# Side-chain replacements in a minibinder against FdhD

The target was the sulfur carrier protein FdhD from Gemmatimonadota. The site comprised several strands together with neighbouring loops and helical residues.

Target sequence: MTDSEAATAGVMSRAIVRSGPSGSMVAGAWAIAVEAPVAITINDTPWTVMLATPADLEDLAIGLAITERVVSHATAIADVRISEALGEYTVQLSADSALVDTNALRARSLLGNTACGLCGIETLAALHSRHTERHITEPVDDEAIRRAAGTLAAHQPLNATTRSVHAAAWCTMQGDIVLAREDVGRHNALDKLVGAVRRSGTPVTPGFVLMSSRCSYELVYKAIALDAQLLATVSAPTTMALQWAEQLGLPLVSTMGRGDVLEIIRFPESGERGNMSHAQEPVMHHV

Starting minibinder, 63 residues: MSEKQKQLQIVFEMIKRQKKKIEKYEKEHGEEAVNFPEYKKLREEYKILLYIALDLQEEVREE

Backbone model:
Amino acid sequence: MTDSEAATAGVMSRAIVRSGPSGSMVAGAWAIAVEAPVAITINDTPWTVMLATPADLEDLAIGLAITERVVSHATAIADVRISEALGEYTVQLSADSALVDTNALRARSLLGNTACGLCGIETLAALHSRHTERHITEPVDDEAIRRAAGTLAAHQPLNATTRSVHAAAWCTMQGDIVLAREDVGRHNALDKLVGAVRRSGTPVTPGFVLMSSRCSYELVYKAIALDAQLLATVSAPTTMALQWAEQLGLPLVSTMGRGDVLEIIRFPESGERGNMSHAQEPVMHHV
Amino acid sequence: MSEKQKQLQIVFEMIKRQKKKIEKYEKEHGEEAVNFPEYKKLREEYKILLYIALDLQEEVREE
């Protein structure tokens, strides 16, 4: 039952008093999102420790292994064991060692690693080449993005009670949410999504990623692990996230309030490229 | 390696060893392990090591 308990953990009840605008004071309870240390090992080798909401931890660990390029496929991981005690969690991954990139593993874990988390993986140019090979060729209509954004709350059971967690959702090109994952950390939520999608065995492709949080450059490179057709986030990106999305060829939109969608990076229809004054602007269409 | 990276490597080795002590105790006592004060102490120490690793990981990332 440890795995089942870990999958349902994620909130604690806290006695509270609600102060209303009329001056009312009502005693009650509120669900508080849990943030707990999670140790992850691969083949008995300590890999990393992170703060996460302790739900869907199998997805978190598998997704992180994929987004950090330690493994290429979820099938490289033969077994996942989760244990919990005293508010701490350990996720033990058993993987086929021939399918584990030990340089990527060491880069995250300490040896030669830097602050960005990418120093143990391929350069930005190499990531761009691999993402382009994964066929980002279909536009996602803004109405599909609006539909997904308008329905996201129905897929956020933890946020519905806590009001303090982020969500990552995998959406069809029509804007139907296939599944979503939640965490106090927006990057953890996307790693969980990657793990969940890549374990499904029947991936919905093509599709896009919708975040309930603001953008970051880390969300950009993690979304590429899903071959996402675009990344949609709540607010306008900062310059670093924009630079990474341009370099990696990932369409980027922001879902603003009241149904607005800011088209920040889009690939034009092929006709627009073909009619540019003979190679005047083909490069602009790739960024 | 930086001094912080060396410290983190040591802490990860301590985490590995502590987990083995916990697993040995669990193998010897089964489901009853949770009832013993020594087991609780092993888990408390493990949790402390995890928080030390979290702090060191952040410091290494900021270098």
């Amino acid at each position: 039952m440890t795995d089942s308990e870990a999958a349902t953990a994620g909130v604690m009840s806290r006695a509270i008093v609600r102060s209303g605008p009329s001056g009312s004071m009502v005693a009650g309870a509120w669900a508080i999102a849990v943030e707990a240390p999670v140790a992850i090992t691969i083949n008995d080798t300590p890999w990393t420790v992170m703060l996460a909401t302790p739900a869907d931890l199998e997805d978190l660990a598998i997704g992180l292994a994929i987004t950090e390029r330690v493994v290429s496929h979820a099938t490289a991981i033969a077994d996942v064991r989760i244990s919990e005690a005293l508010g701490e969690y350990t996720v033990q991954l058993s993987a086929d060692s021939a399918l584990v990139d030990t340089n990527a593993l060491r880069a995250r874990s300490l040896l030669g690693n830097t602050a960005c988390g990418l120093c143990g993986i391929e350069t930005l140019a190499a990531l761009h080449s691999r993402h382009t090979e994964r066929h980002i060729t279909e536009p996602v209509d803004d109405e599909a993005i609006r539909r997904a954004a308008g329905t996201l709350a129905a897929h956020q059971p933890l946020n519905a009670t806590t009001r303090s967690v982020h969500a990552a959702a995998w959406c069809t090109m029509q804007g139907d949410i296939v599944l979503a994952r939640e965490d106090v950390g927006r990057h953890n939520a996307l790693d969980k999504l990657v793990g969940a999608v890549r374990r499904s065995g029947t991936p919905v492709t093509p599709g896009f990623v919708l975040m309930s949080s603001r953008c970051s450059y880390e969300l950009v490179y993690k979304a590429i692990a899903l071959d996402a057709q675009l990344l949609a986030t709540v607010s306008a990106p900062t310059t670093m996230a924009l630079q990474w999305a341009e370099q990696l060829g990932l369409p980027l939109v922001s879902t603003m309030g009241r149904g607005d969608v800011l088209e920040i990076i889009r690939f034009p229809e092929s006709g627009e490229r073909g009619n540019m004054s003979h190679a005047q602007e083909p490069v602009m269409h790739h960024v | 390696m930086s001094e912080k990276q060396k410290q983190l490597q040591i802490v990860f080795e301590m985490i590995k060893r502590q987990k083995k002590k916990i697993e040995k105790y669990e193998k010897e006592h089964g489901e009853e392990a949770v009832n013993f004060p020594e087991y609780k102490k092993l888990r408390e120490e493990y949790k402390i090591l995890l928080y030390i690793a979290l702090d060191l990981q952040e410091e290494v990332r900021e270098e």

All structures and outcomes described here reflect how a structure prediction model saw the interface, and none was measured in a laboratory.

The binder met the target mainly through helices 1 and 3. Each candidate introduced several replacements into the template, the best design up to that point, so each outcome belonged to the whole set.

## Q9K, L54V, Q57I

Q9K, L54V and Q57I were predicted to be strongly deleterious. Binder Val54 kept the leucine's contacts with target Val49, Met50 and Leu51, but position 9 lost its contact with target Leu110. Binder Gln57 had hydrogen-bonded to target Thr48 and the Val49 backbone, whereas isoleucine, which has no polar side-chain atoms, only grazed them. These losses probably contributed.

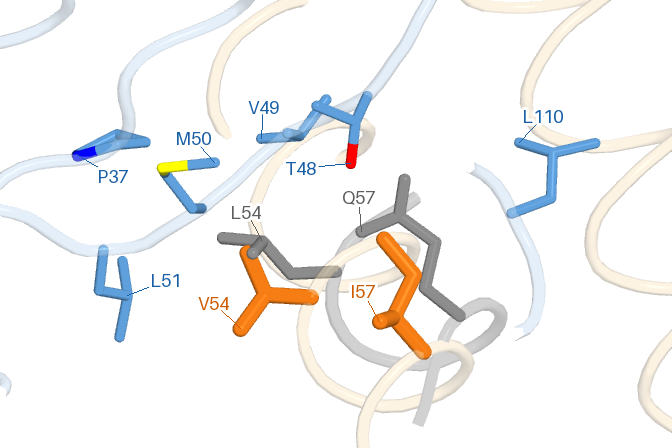
L54V and Q57I near target Thr48, Val49, Met50 and Leu51, with old side chains gray, new ones orange and target residues blue. In every panel, a dashed line is a polar contact in that particular model; the description keeps to bonds found in a majority of the models.

## L50V, L54F, E63L

Computed binding went down sharply with L50V, L54F and E63L, and the binder could not be placed reliably. Its Leu50 and Leu54 had covered a nonpolar patch formed by target Pro37, Ala39, Val49, Met50 and Leu51. Shortening one while enlarging the other may have spoiled that fit. Binder Glu63 had made no lasting contact.

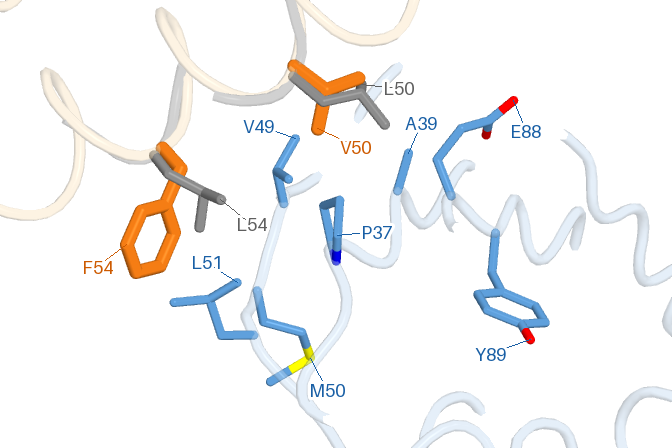
L50V and L54F, overlaid on the template pose, near target Pro37, Ala39, Val49 and Leu51.

## M1R, L8F, F12L, R43L

M1R, L8F, F12L and R43L were predicted to impair binding severely, leaving no dependable complex. In the template, binder Met1 and Leu8 touched target Leu111 and Leu110, respectively, while binder Phe12 lay across target Pro46, Thr48, Ser109 and Leu110. Leucine offered less surface at position 12, and at position 43 it could not reproduce the salt bridge to target Glu88.

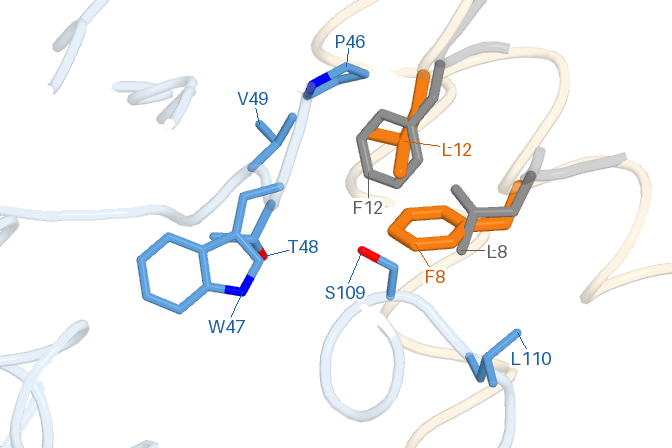
F12L and L8F beside target Pro46, Thr48, Ser109 and Leu110.

## K16N, Y46L, K47Y, Q57F

The combination of K16N, Y46L, K47Y and Q57F was predicted to be highly deleterious. Its new contacts could not be assigned. Binder Lys16 had rested on target Pro46, and the other original side chains had formed hydrogen bonds: Tyr46 to target Thr90, Lys47 to the target Leu86 backbone, and Gln57 to target Thr48 and Val49. Removing these polar partners together may have been too costly.

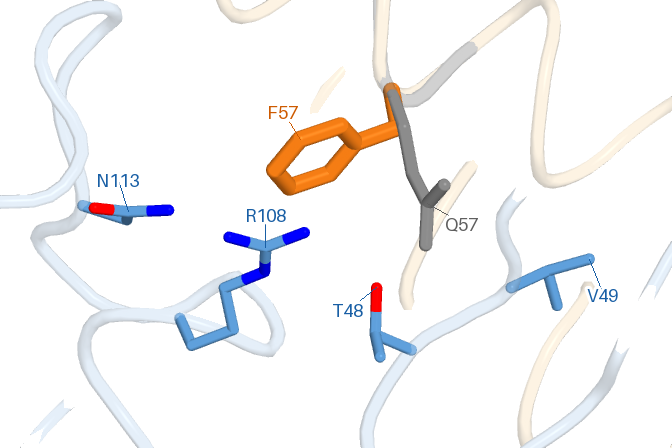
Q57F, superimposed on the template pose, near target Thr48, Val49, Arg108 and Asn113.

## K16Q, K19R, E23D, L54I

K16Q, K19R, E23D and L54I were predicted to be neutral. Binder Gln16 added a hydrogen bond to the target Asp44 backbone, and binder Arg19 bonded to target Thr90 as well as Ser83. Binder Ile54 extended the leucine's contacts to target Pro37, while position 23 still only brushed target Gln92. The added contacts brought no evident gain, and the starting design remained the template.

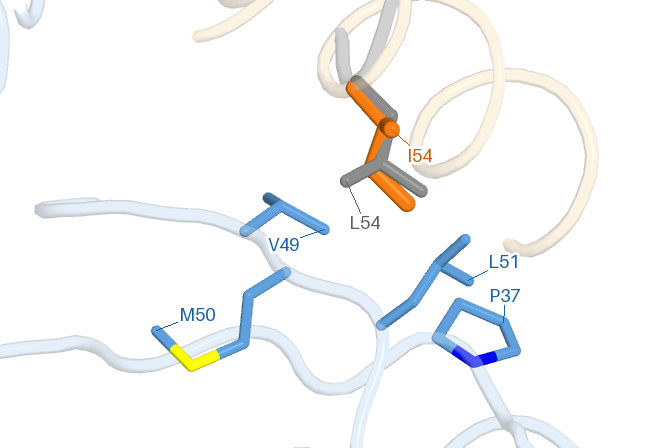
L54I with target Pro37, Val49, Met50 and Leu51.

## L8I, F12N, R43K, Q57L

With L8I, F12N, R43K and Q57L, computed binding went far down and no credible arrangement emerged. Binder Leu8 and Phe12 had both met target Leu110, and small, polar asparagine was probably a poor substitute for the ring. Lysine preserved the charge facing target Glu88 but had less hydrogen-bonding capacity than arginine. Leucine removed the binder amide that had engaged target Thr48 and Val49.

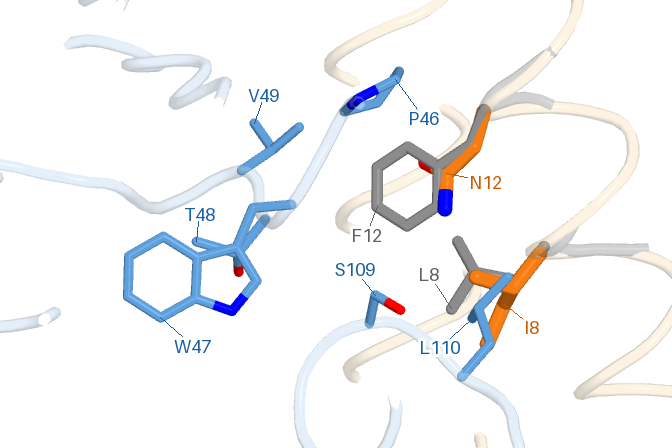
F12N and L8I, overlaid on the template pose, near target Pro46, Thr48, Ser109 and Leu110.

## K19I, E23D, L50M

K19I, E23D and L50M were predicted to improve binding. Binder Met50 retained the contacts with target Pro37, Ala39 and Val49 and also reached Val38 and Glu88, suggesting that a longer, flexible chain fitted this surface better. Binder Ile19 gave up the hydrogen bond to target Ser83, but binder Asp23 formed a salt bridge with target Arg81, and binder Ile15 settled against target Pro46. E23D had made no such bridge in the neutral candidate, so its role apparently depended on context. This candidate became the template.

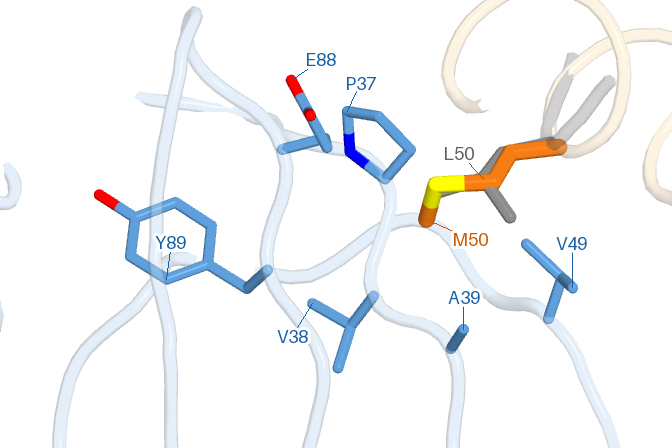
L50M with target Pro37, Val38, Ala39, Val49 and Glu88.

## L8F, Q9E, Y46E

L8F, Q9E and Y46E were predicted to impair binding greatly, and the binder's position became uncertain. Its Leu8 and Gln9 had contacted target Leu110, and its Tyr46 had lain against target Glu88 while bonding to Thr90. Glutamate at position 46 would have brought like charges together, a plausible source of repulsion.

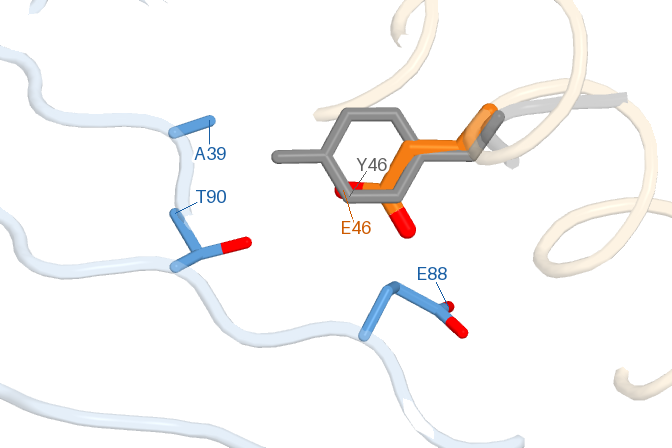
Y46E, laid over the template pose, near target Ala39, Glu88 and Thr90.

## Q5L, F12E, Y51W, A53K

The candidate bearing Q5L, F12E, Y51W and A53K showed a large drop in computed binding, with no trustworthy pose. Binder Phe12 had covered target Pro46, Thr48 and Ser109, and binder Ala53 had faced target Val49. Charged groups there might have shed water without finding a countercharge. Tryptophan also added bulk beside target Pro37, whereas binder Gln5 had been marginal to the interface.

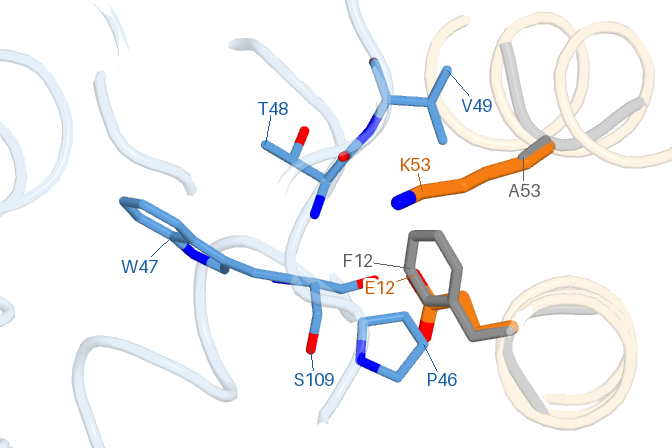
F12E and A53K, overlaid on the template pose, near target Pro46, Thr48 and Val49.

## L8N, F12L, I19F, Y51F

Together, L8N, F12L, I19F and Y51F were predicted to be strongly deleterious. Binder Asn8 exchanged packing on target Leu110 for a hydrogen bond to the Ser109 backbone. Binder Leu12 no longer reached target Thr48, and binder Ile15 lost target Pro46. The phenylalanines at positions 19 and 51 gained packing, on target Thr90 and Gln92 and on target Leu51, respectively, but this apparently did not compensate.

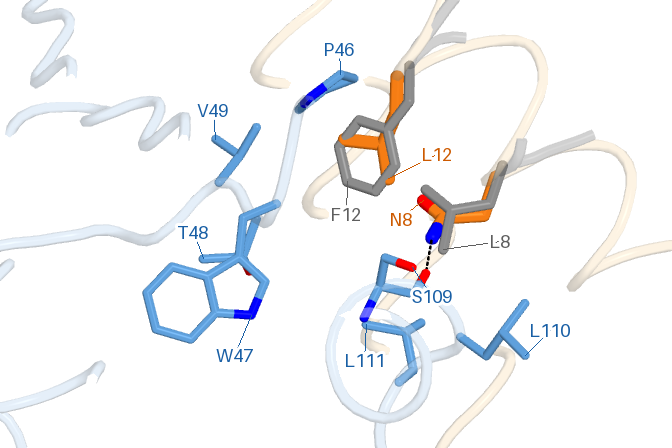
F12L and L8N beside target Pro46, Thr48, Ser109 and Leu110.

## F12I, I15V, R43Q

F12I, I15V and R43Q sent computed binding steeply down, and no reliable complex was obtained. Both binder side chains altered on helix 1 had contacted target Pro46, and both became smaller. Binder Arg43 had run along target Ala85 and Leu86 and paired with Glu88, a salt bridge unavailable to neutral glutamine. Either change could have contributed.

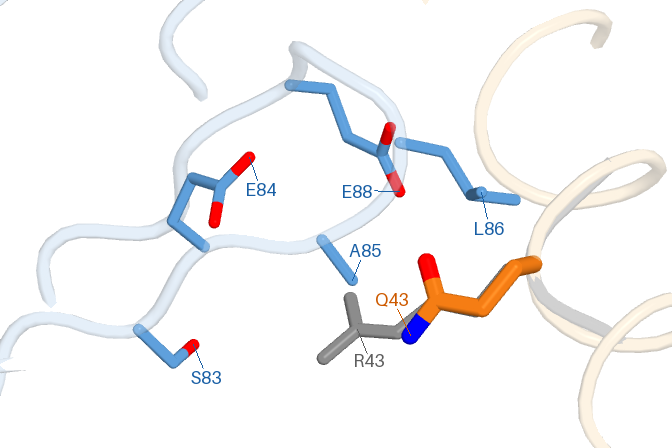
R43Q, superimposed on the template pose, near target Ala85, Leu86 and Glu88.

## K40N, R43E, K47L, Q57V

K40N, R43E, K47L and Q57V were predicted to impair binding severely. The pose was unresolved, but the set removed positive charge from helix 3 and probably placed an acid opposite target Glu88. It also eliminated the binder groups that had bonded to the backbones of target Leu86 and Val49. Binder Lys40 had only skimmed target Leu86.

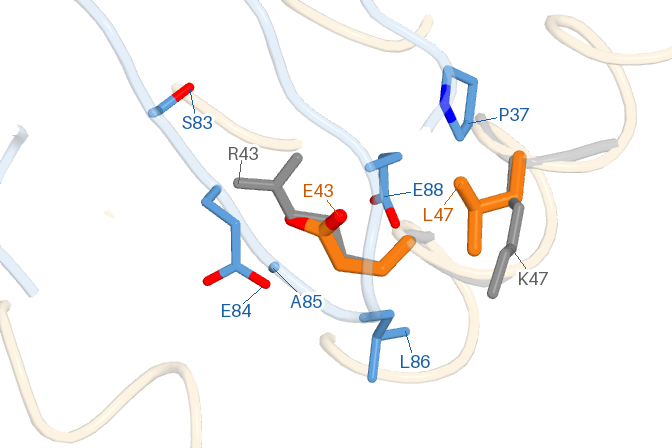
R43E and K47L, laid over the template pose, near target Ala85, Leu86 and Glu88.

## M1F, L8I, R61L

Computed binding went down with M1F, L8I and R61L. Binder Phe1 found no stable partner, and binder Ile8 lost the leucine's packing on target Leu110. Position 61 traded its contact with target Asn113 for a glancing one with Ala115. The hydrogen bond from binder Lys47 to target Leu86 also disappeared, suggesting a wider loosening.

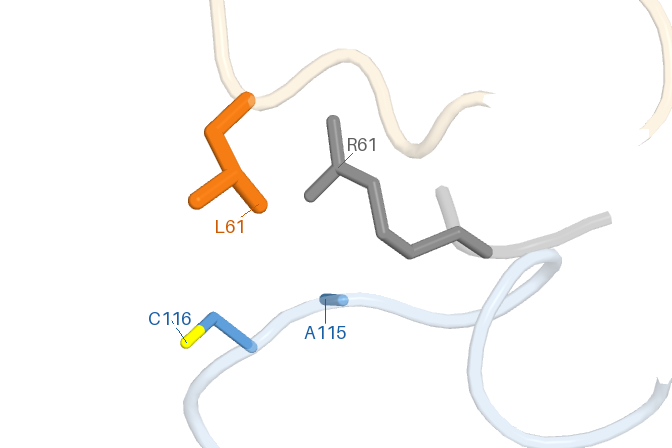
R61L near target Ala115 and Cys116, with the old binder overlaid on the new pose.

## Y51H, Q57M, E58K

Y51H, Q57M and E58K were predicted to be highly deleterious, and the binder lacked a well-defined position. Methionine resembled glutamine in size but could not supply its hydrogen bonds to target Thr48 and Val49. Histidine offered a smaller ring to target Pro37. Binder Glu58 had scarcely met target Asn113, so the contacts said little about the charge reversal.

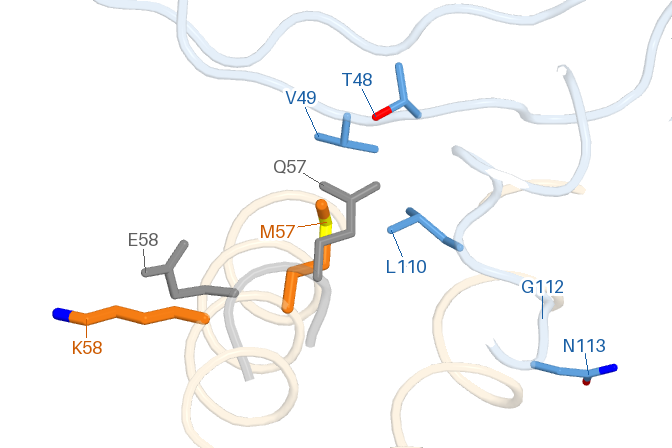
Q57M and E58K with target Thr48, Val49, Gly112 and Asn113.

## F12T, R43D, M50R, A53L

After F12T, R43D, M50R and A53L, computed binding went down markedly, with no convincing pose. Judging from the template, the binder lost its ring over target Pro46, presented an acid toward target Glu88, and brought a charge to the nonpolar patch around target Ala39. The effect of leucine beside target Val49 could not be separated from these changes.

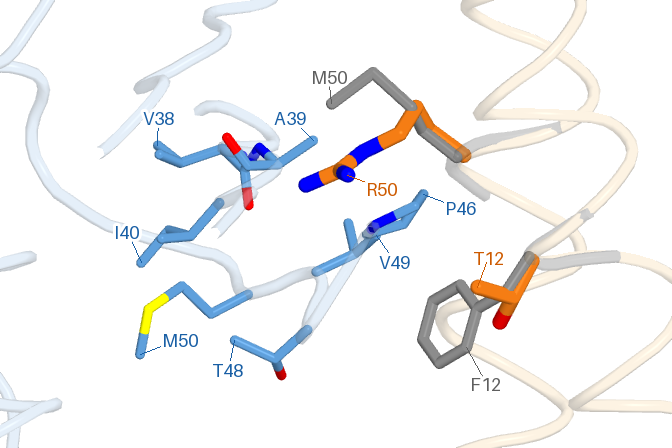
M50R and F12T, overlaid on the template pose, near target Val38, Ala39, Pro46 and Val49.

## Q9M, I15M, Y46L, A53I

Q9M, I15M, Y46L and A53I were predicted to be beneficial. Binder Met9 contacted target Ser109 as well as Leu110, and position 15 shifted from target Pro46 to Ala39 and Val49. Binder Ile53 presented a larger side chain to target Val49. Binder Leu46 lost the hydrogen bond to target Thr90, a cost perhaps outweighed by fuller nonpolar packing. Elsewhere, binder Gln5 and Asp23 gained hydrogen bonds to the target Leu110 backbone and Gln92, respectively, and binder Ile19 settled on target Thr90. All four replacements entered the template.

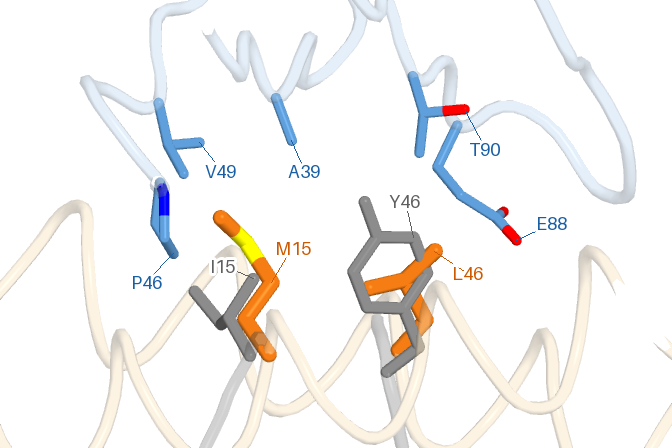
I15M and Y46L with target Ala39, Pro46, Val49, Glu88 and Thr90.

## F12M, I19Q, Y51R, I53A

F12M, I19Q, Y51R and I53A were predicted to impair binding greatly. Binder Met12 kept target Pro46 but lost Trp47, Thr48 and Ser109. Binder Arg51 left target Pro37, and binder Ala53 hardly reached target Val49. Although binder Gln19 added a contact with target Gln92, binder Met1, Met15 and Tyr39 each lost packing, consistent with a generally thinner interface.

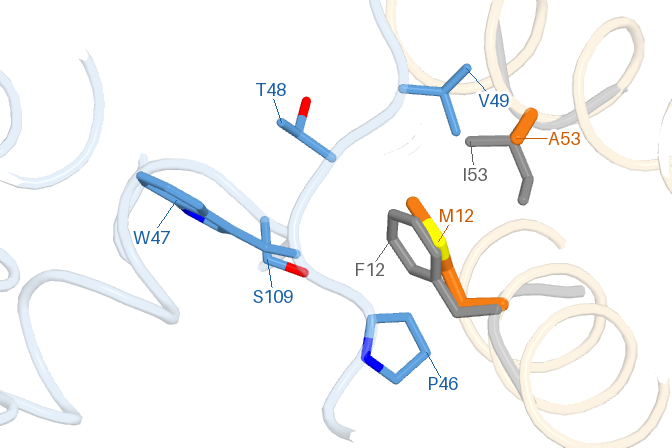
F12M and I53A beside target Pro46, Trp47, Thr48, Val49 and Ser109.

## Final design and interface preferences

The best design combined K19I, E23D and L50M with Q9M, I15M, Y46L and A53I. These replacements were predicted to improve binding greatly over the start, and the interface was modelled with confidence.

Final sequence: MSEKQKQLMIVFEMMKRQIKKIDKYEKEHGEEAVNFPEYKKLREELKILMYIILDLQEEVREE

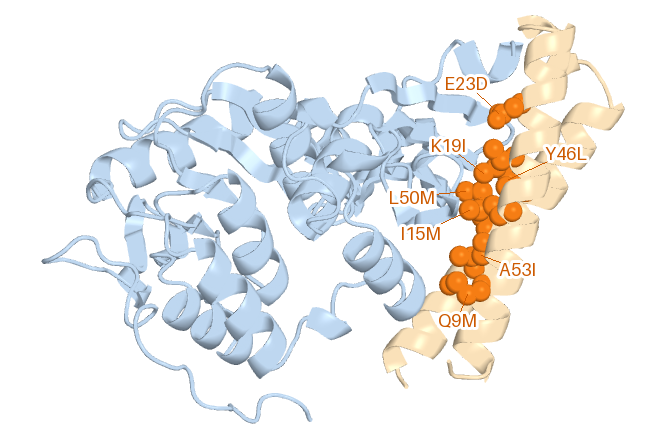
The whole final complex, with the target pale blue, the binder pale orange and side chains that differ from the start as orange spheres.

The predictions favored a nonpolar centre on the target's strands. Binder Phe12 spanned target Pro46, Trp47, Thr48 and Ser109, while binder Met15, Met50, Ile53 and Leu54 surrounded target Val49. Binder Met9 and Tyr51 extended this surface to target Leu110 and Pro37, respectively. Leucine was tolerated at binder position 46, as was isoleucine at 54.

Around that centre, the predictions favored matched polar groups: binder Gln57 for target Thr48 and the Val49 backbone, binder Arg43 for target Glu88, binder Lys47 for the target Leu86 backbone, and binder Asp23 and Glu26 for target Arg81.

They disfavored charges on the nonpolar patch, acids facing target Glu88, and hydrophobic substitutes for the binder's amide at position 57. Every candidate that replaced binder Phe12, Arg43, Lys47, Tyr51 or Gln57 was predicted to bind far less well. Although none of those changes was tested alone, the predictions favored keeping these side chains and filling out the nonpolar packing around them.